# Shaping a minibinder for an archaeal nascent polypeptide-associated complex protein

Our target was the nascent polypeptide-associated complex protein from the TACK group of archaea, possibly just one domain of it. The site combined its helical N-terminal region with a neighbouring face of beta strands.

Here is the target: MLKKLSPRELRRMMRRAGIDVEQLEDVEKVEIHLRSNEVIVITEPSVTKMNISGQATFQVVGQQIIREAKEAVEAPVETAPSIPEEDVLLVAQQAGVNSDTARKALEMTGGDLAQAILMLKGR

And here is the 86-residue minibinder we started from: GSEVRRVLRIMRNLLQALASYLADEDDFEEALRAMEAFETHLEENEDDDEEDEEAEELFFRFLLKFKRVVERALEAMKRRREEENQ

Predicted complex (target, then binder):
């Protein structure tokens, strides 16, 4: 059977049934952020994506590590740089908010501009 | 060769992961039997050099049953989540 179903023919049959399977190459890690403030981290993962009638599923195999997902990514960030005024202005402009609001977002994210902008834009 | 087996392994893993969400276990078992019928056919005919229309038919039949099971399981997961939010 392997000789009779080439990879190309296999893919065509699967797509005819509404199924597409793809191996994701060069995935560094997978992080699953739980509401319980935990992060499941899977390192050097093998990730396979399967699309079935427009719905994607992912199979992940690799070494699992569980850590706290707090804004405690900021724990080394207690050393976070002080918030420069130019960063406050940038966030305010990009998110469309006033400087006080932008500063508070930057304080909450430990100085992370991208995360502050995302938080202010409604996630 | 190995591509077919890899795909079947991935599909079997998904079926097993979704088993607890299936109200109708008959659909799950039926898909598994269809996969096993295809696998058995391949083993019994591995030395055959000709095109194997039966292998293609068995595989496609399995794919349709597999898709149905996954769709039903995902719908059940969505419904269960909505009930928990009420």
């Amino acid at each position: 059977m392997l000789k009779k179903l080439s990879p190309r023919e296999l893919r065509r049959m699967m797509r005819r049934a509404g199924i597409d399977v793809e191996q994701l190459e060069d995935v560094e890690k997978v992080e699953i952020h739980l509401r319980s403030n935990e992060v499941i981290v899977i390192t050097e993962p093998s990730v396979t994506k399967m699309n079935i009638s427009g719905q994607a599923t992912f199979q992940v195999v690799g070494q699992q590590i569980i850590r706290e997902a707090k804004e405690a990514v900021e724990a080394p960030v207690e050393t976070a740089p002080s918030i420069p005024e130019e960063d406050v202005l940038l966030v305010a402009q990009q998110a469309g908010v006033n400087s006080d609001t932008a500063r508070k977002a930057l304080e909450m994210t430990g100085g992370d501009l991208a995360q502050a902008i995302l938080m202010l834009k409604g996630r | 060769g190995s591509e077919v087996r890899r795909v079947l392994r991935i599909m079997r893993n998904l079926l097993q992961a979704l088993a607890s969400y299936l109200a109708d276990e008959d659909d799950f078992e039926e898909a598994l039997r269809a996969m096993e019928a295809f696998e058995t056919h391949l083993e019994e005919n591995e030395d055959d050099d000709e095109e194997d229309e039966e292998a293609e038919e068995l595989f496609f039949r399995f794919l349709l049953k597999f898709k149905r099971v996954v769709e039903r399981a995902l719908e059940a997961m969505k419904r269960r989540r909505e009930e928990e939010n009420q």

We measured no binding, so every structure and outcome I describe is a computational prediction.

At the start, the binder's first helix reached from target L10 and M14 across to T48, M50 and Q59 on the strands. Its third helix ran along target M13, A17, I19 and I52, and an acidic binder loop met target K3 and K4. A script chose the replacements, always applying them to the best design so far, which I'll call the current lead.

## The first helix and the target's N-terminal region

Let's begin with S2L and F38L, which together were binding-neutral in the prediction. The leucine at binder position 2 settled against target P7 and L10, where serine had made no lasting contact. In the second helix, however, shrinking F38 gave up its packing with target L5. One nonpolar contact may have paid for another, and the starting design remained the lead.

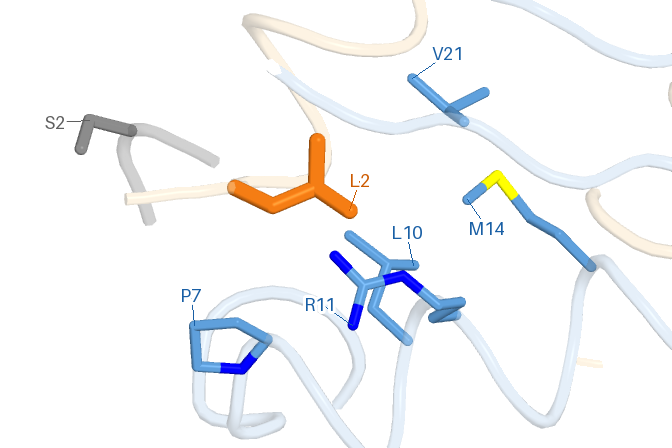
S2L near target P7, L10 and R11, with the old binder laid onto the new pose, the old side chain in gray, the new in orange and target residues in blue. These views use one predicted model apiece and draw its polar contacts as dashes; only those that persist from model to model count as bonds in the text.

Next came E3F, V4L, D52K and K67R, and here predicted binding improved. Binder E3 had touched only target L10, whereas phenylalanine spread across P7, L10 and R11. Binder L4 added target L2, and K52 formed a salt bridge with target E9, which aspartate could not offer. R67 kept the lysine's contacts. Broader packing and better-matched charge are plausible reasons, though I can't credit any single replacement. All four were carried forward.

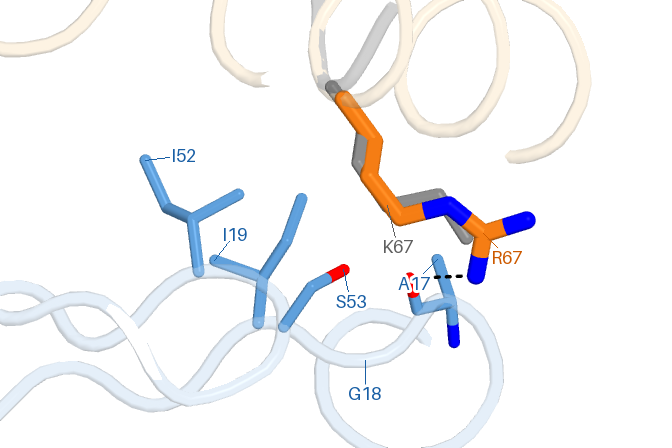
K67R beside target A17, I19, I52 and S53.

R6W with E46A appeared to improve binding in the model. Binder R6 had hydrogen-bonded to target Q23 and T48; tryptophan lay against both and reached V21 too, as a broad ring can on a flat strand surface. In the binder's loop, position 46 traded a backbone hydrogen bond with target M1 for packing against it. Backbone hydrogen bonds also appeared between binder I10 and target Q59, and between binder N45 and target K4. This design became the current lead.

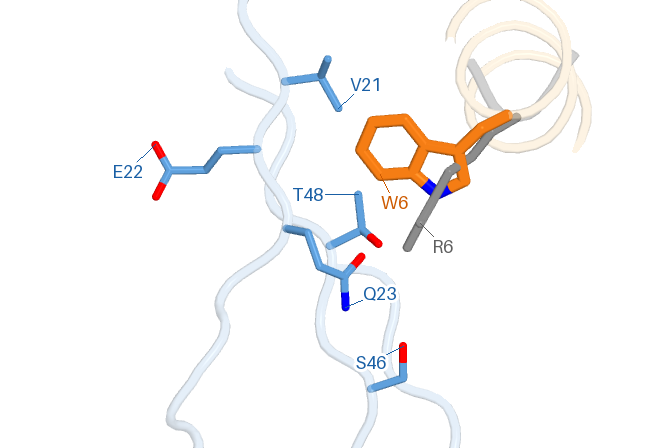
R6W beside target V21, Q23 and T48.

The design with W6R, L14E, D49E and K52E was predicted to bind far worse. Arginine at binder position 6 offered a hydrogen bond to target Q23 in place of the ring's packing, and E52 gave up the salt bridge to target E9. E14 touched target T57, but put a charge near a largely nonpolar patch, while E49 found no regular partner. Several of these costs could have added up, and we kept the current lead.

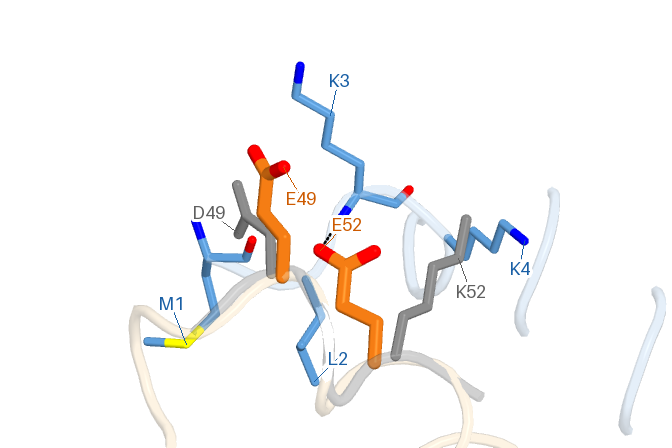
K52E and D49E near target M1, L2, K3 and K4, with the old binder laid onto the new pose.

## The central hydrophobic patch and its edges

After E56L and L63S, predicted affinity was about unchanged, so neither was kept. Leucine at binder position 56 still covered target L5 and M13, without holding a negative charge beside target E9. Serine at 63 lost most of the leucine's packing with target M13, M14, A17 and I19. Relief of repulsion may have offset that loss, or position 63 may have mattered less than its contacts suggested.

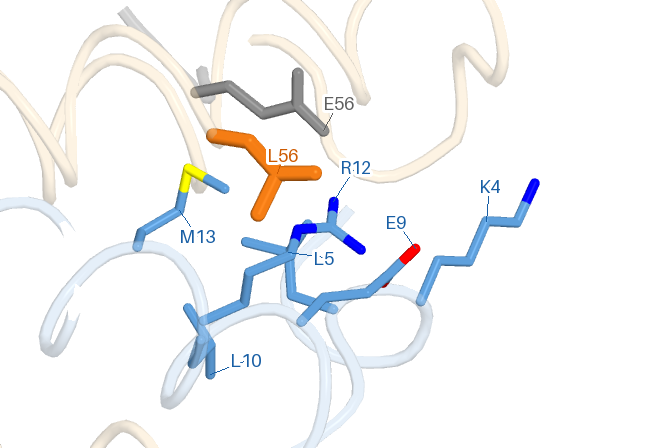
E56L beside target L5, E9 and M13.

For I10L, D26T, A46E and D48S, the computed effect on binding was neutral, and the lead stood. Leucine did what isoleucine had done against target T48, M50 and Q59. Binder E46 still touched target M1, S48 preserved the backbone hydrogen bond with target K4, and position 26 stayed out of contact. Each interface job seems to have been within reach of the new residue.

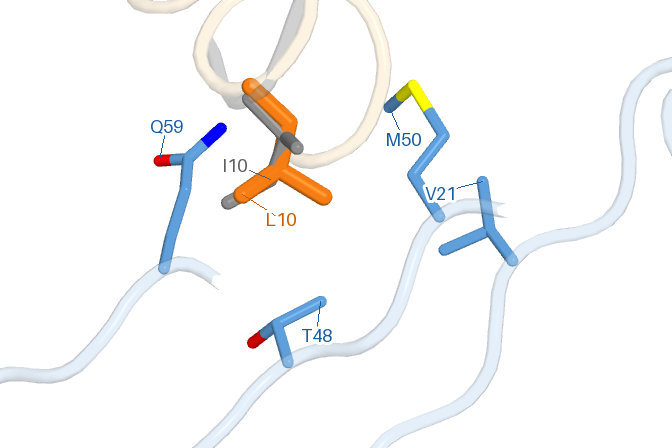
I10L beside target T48, M50 and Q59.

F3V, N45V, D49G and E56L were a predicted loss for binding and were dropped. The short valine at binder position 3 reached target P7 but no longer L10 or R11. V45 lost the hydrogen bond to target K4, G49 had no partner, and binder K52 lost its bridge to target E9. Less cover over the target's helix is one likely cost among several.

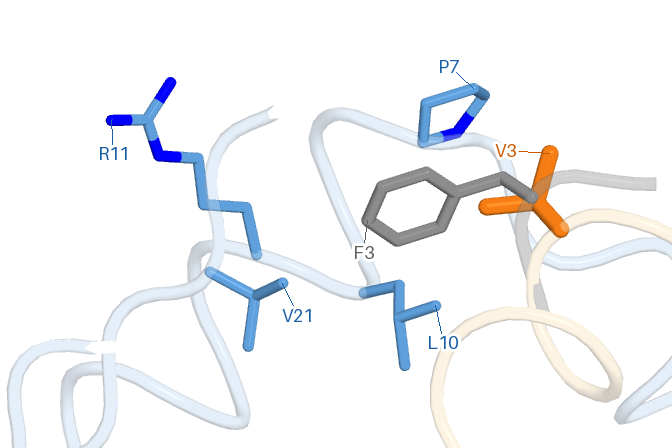
F3V beside target P7, L10 and R11.

Now take D47F, A55G, E56K and R67Q: modelled binding worsened, leaving the lead in place. Binder R67 had packed against target A17 and hydrogen-bonded to its backbone; the shorter glutamine kept target I52 but bonded to S53 instead. You might expect K56 to pair with target E9, yet no bridge formed, and the one from binder K52 vanished. F47 and G55 made little or no contact, although glycine may have loosened the third helix.

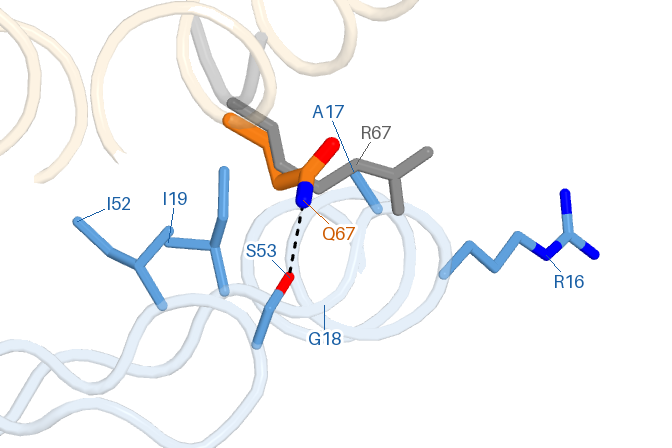
R67Q beside target A17, I52 and S53.

Restoring two starting residues, through F3E and W6R, appeared to impair predicted binding. Glutamate kept target P7 and L10 but lost R11, and arginine only grazed target Q23 and T48. The backbone hydrogen bond between binder I10 and target Q59 went too. With nothing else replaced, this comparison supported the two aromatic residues as a pair, without separating their shares. Both rings stayed in the lead.

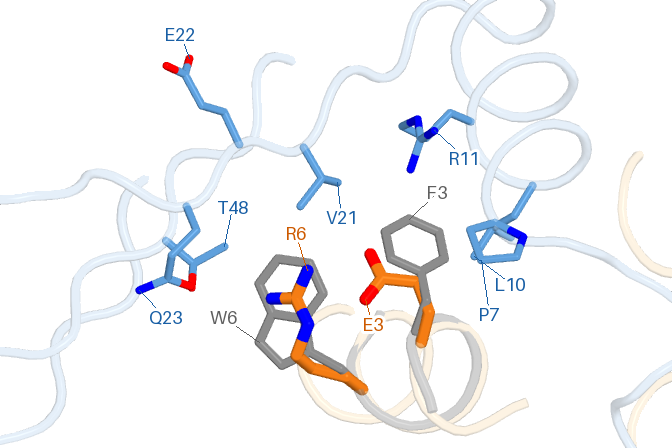
F3E and W6R near target P7, L10, R11, V21, Q23 and T48.

## The third helix and the strand face

The S2N and V70T design was expected to bind about as well as the current lead, and was not adopted. Binder position 2 went from brushing target L2 to having no settled partner. Threonine, close to valine in shape, still rested on target I52, so that spot apparently tolerated a hydroxyl group.

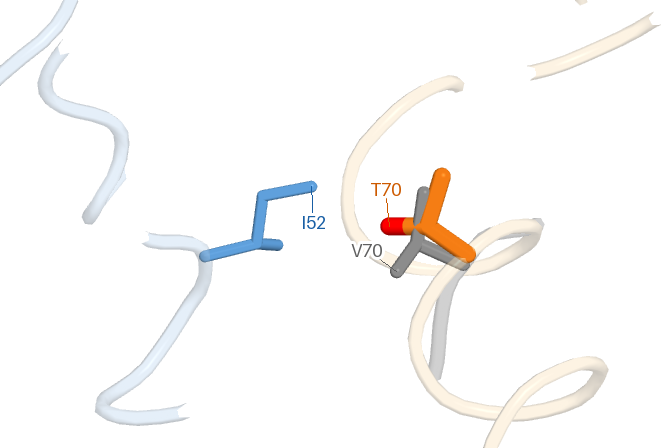
V70T beside target I52.

Predicted affinity after V7W and F66I was sharply reduced. Tryptophan at binder position 7 kept target M14 and added V21, while isoleucine at 66 held only target I19, losing M50 and I52. The bulky ring may have crowded the interface, the smaller residue may have left a gap, or both. An added contact did not ensure a better design, and we kept the lead.

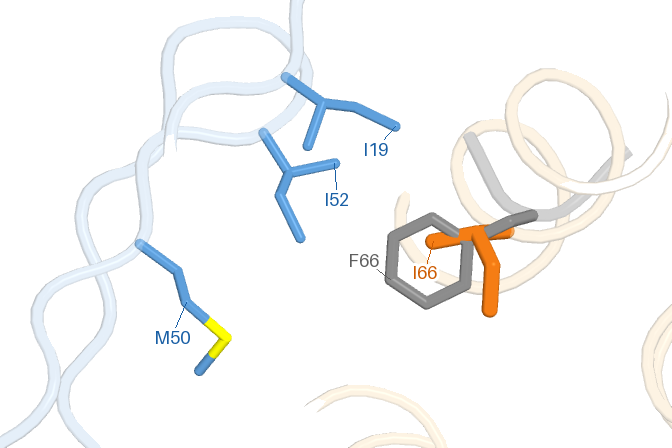
F66I beside target I19, M50 and I52.

For D47I with R67Y, the computed effect was strongly unfavorable for binding, and both were discarded. The binder could no longer be placed reliably, so I have no new contacts to explain this. In the lead, D47 had no stable partner, while R67 engaged target A17 and I52. That casts suspicion on the tyrosine, although a change in the loop's behaviour remains possible.

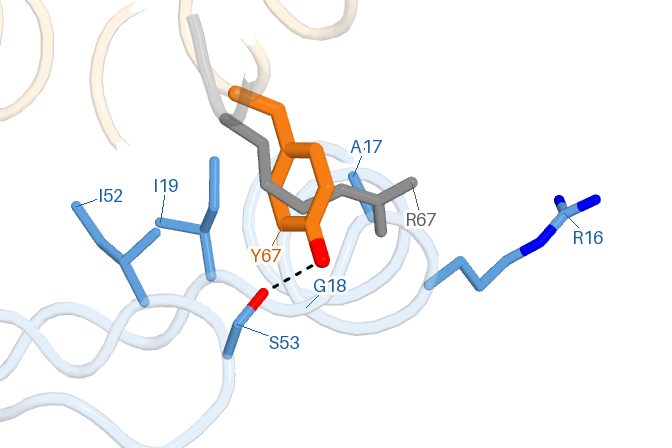
R67Y with target A17, G18, I52 and S53.

## Along the target's helices and their flanks

With F3Y, N45Q, E51G and F60M, predicted binding held about level, and the lead was unchanged. Tyrosine covered target P7, L10 and R11 just as phenylalanine had, suggesting that either ring suited this surface. Methionine at binder position 60, flexible but still nonpolar, kept target R16 and A17 and added M13. Q45 lost the hydrogen bond to target K4, a residue that binder position 51 only skimmed before and after.

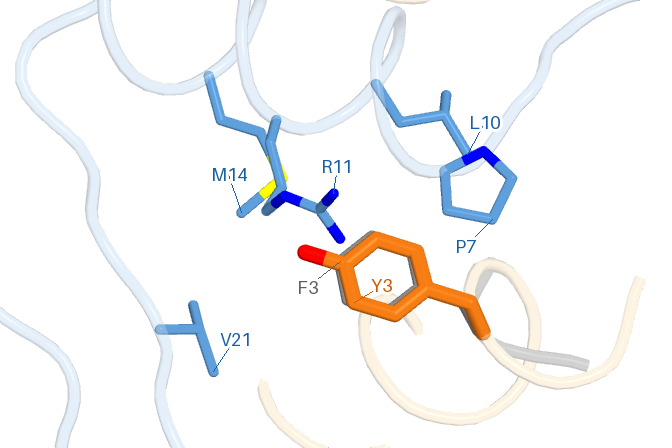
F3Y beside target P7, L10 and R11.

F59R, L64M, R67A and E71F were a large predicted loss for binding, and none was retained. No trustworthy arrangement emerged, so we can reason only from the old contacts. Binder F59 had sat among target L10, M13 and M14, an unpromising home for a charge. Alanine and phenylalanine could not supply the side-chain hydrogen bonds of R67 and E71 to target A17 and S53. Binder L64 had hardly been involved.

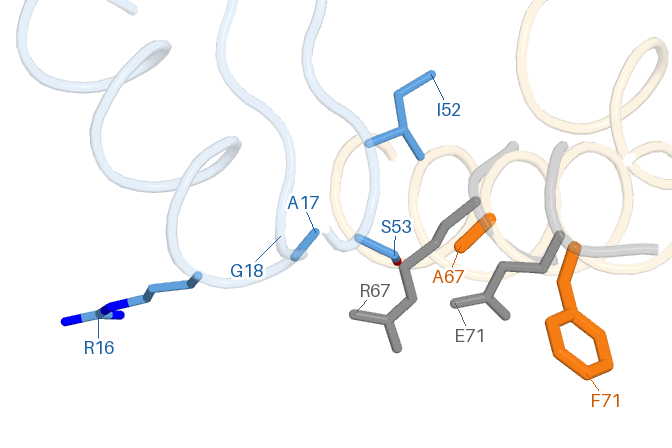
R67A and E71F near target A17, I52 and S53, with the variant laid onto the earlier design's pose.

I10P with F38Y appeared to impair binding severely in the model, so the lead stayed. Proline still touched target T48 and M50, but lost both packing and the backbone hydrogen bond with Q59. Lacking an amide hydrogen, it may have distorted the first helix, where W6 also slipped off target T48. Y38 lost target L5, but that contact had also gone in neutral designs, making proline the likelier cause.

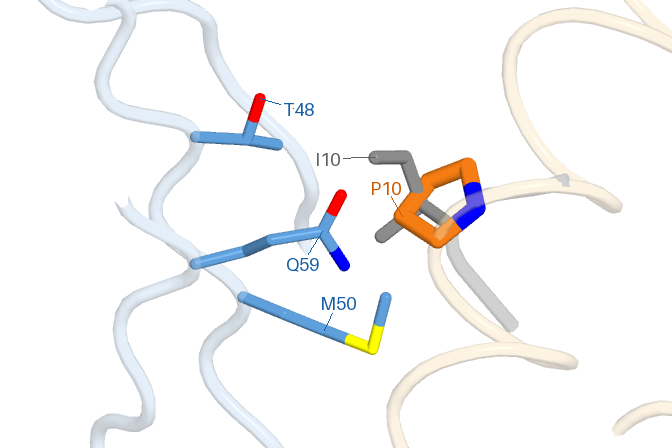
I10P beside target T48, M50 and Q59.

The design carrying L42R, D48L, R67K and R81K was predicted to bind worse and was set aside. Binder L48 lost the backbone hydrogen bond to target K4, as did N45. K67 still bonded to the backbone of target A17 but no longer packed against that residue. Position 42 made no regular contact either way, and ending the close approach of binder R81 to target R35 apparently did not compensate for the losses.

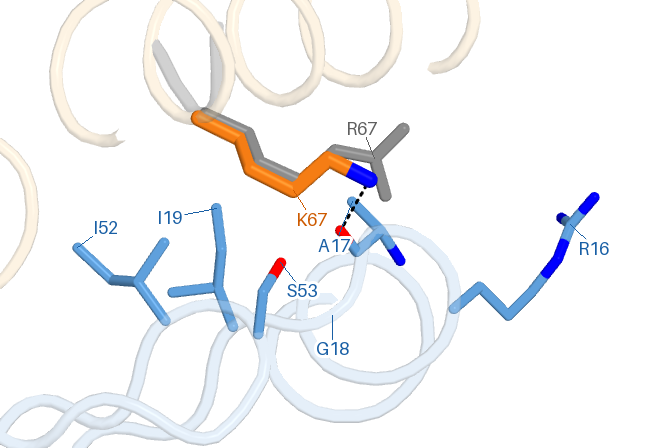
R67K beside target A17, I19 and I52.

## The whole interface

The best design overall was the one reached with R6W and E46A, on top of E3F, V4L, D52K and K67R. Its interface was confidently modelled, and it was predicted to bind far better than the start.

Here is its sequence: GSFLRWVLRIMRNLLQALASYLADEDDFEEALRAMEAFETHLEENADDDEEKEEAEELFFRFLLKFRRVVERALEAMKRRREEENQ

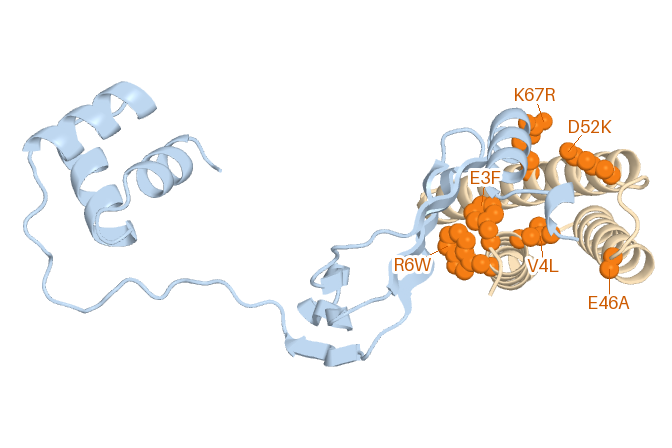
The whole final complex, with the target in pale blue, the binder in pale orange and side chains that differ from the start as orange spheres.

So what did this target want? The predictions favored two aromatic residues on the binder's first helix: phenylalanine or tyrosine at 3, over target P7, L10 and R11, and tryptophan at 6, over target V21, Q23 and T48. They favored a nonpolar centre, with valine at 7, isoleucine or leucine at 10, and phenylalanines at 59 and 66, covering the target from L10 and M14 across to M50 and I52.

Around that centre, the preferred design had binder K52 facing target E9, R67 against target A17, E71 bonded to target S53, and a loop that held target K4 through backbone hydrogen bonding. Binder positions 2 and 70 seemed more forgiving.

The predictions argued against proline in the first helix, charges in or beside the nonpolar centre, extra bulk at 7 combined with a smaller residue at 66, and giving up arginine at 67. Because replacements always came in groups, each of these preferences remains an inference.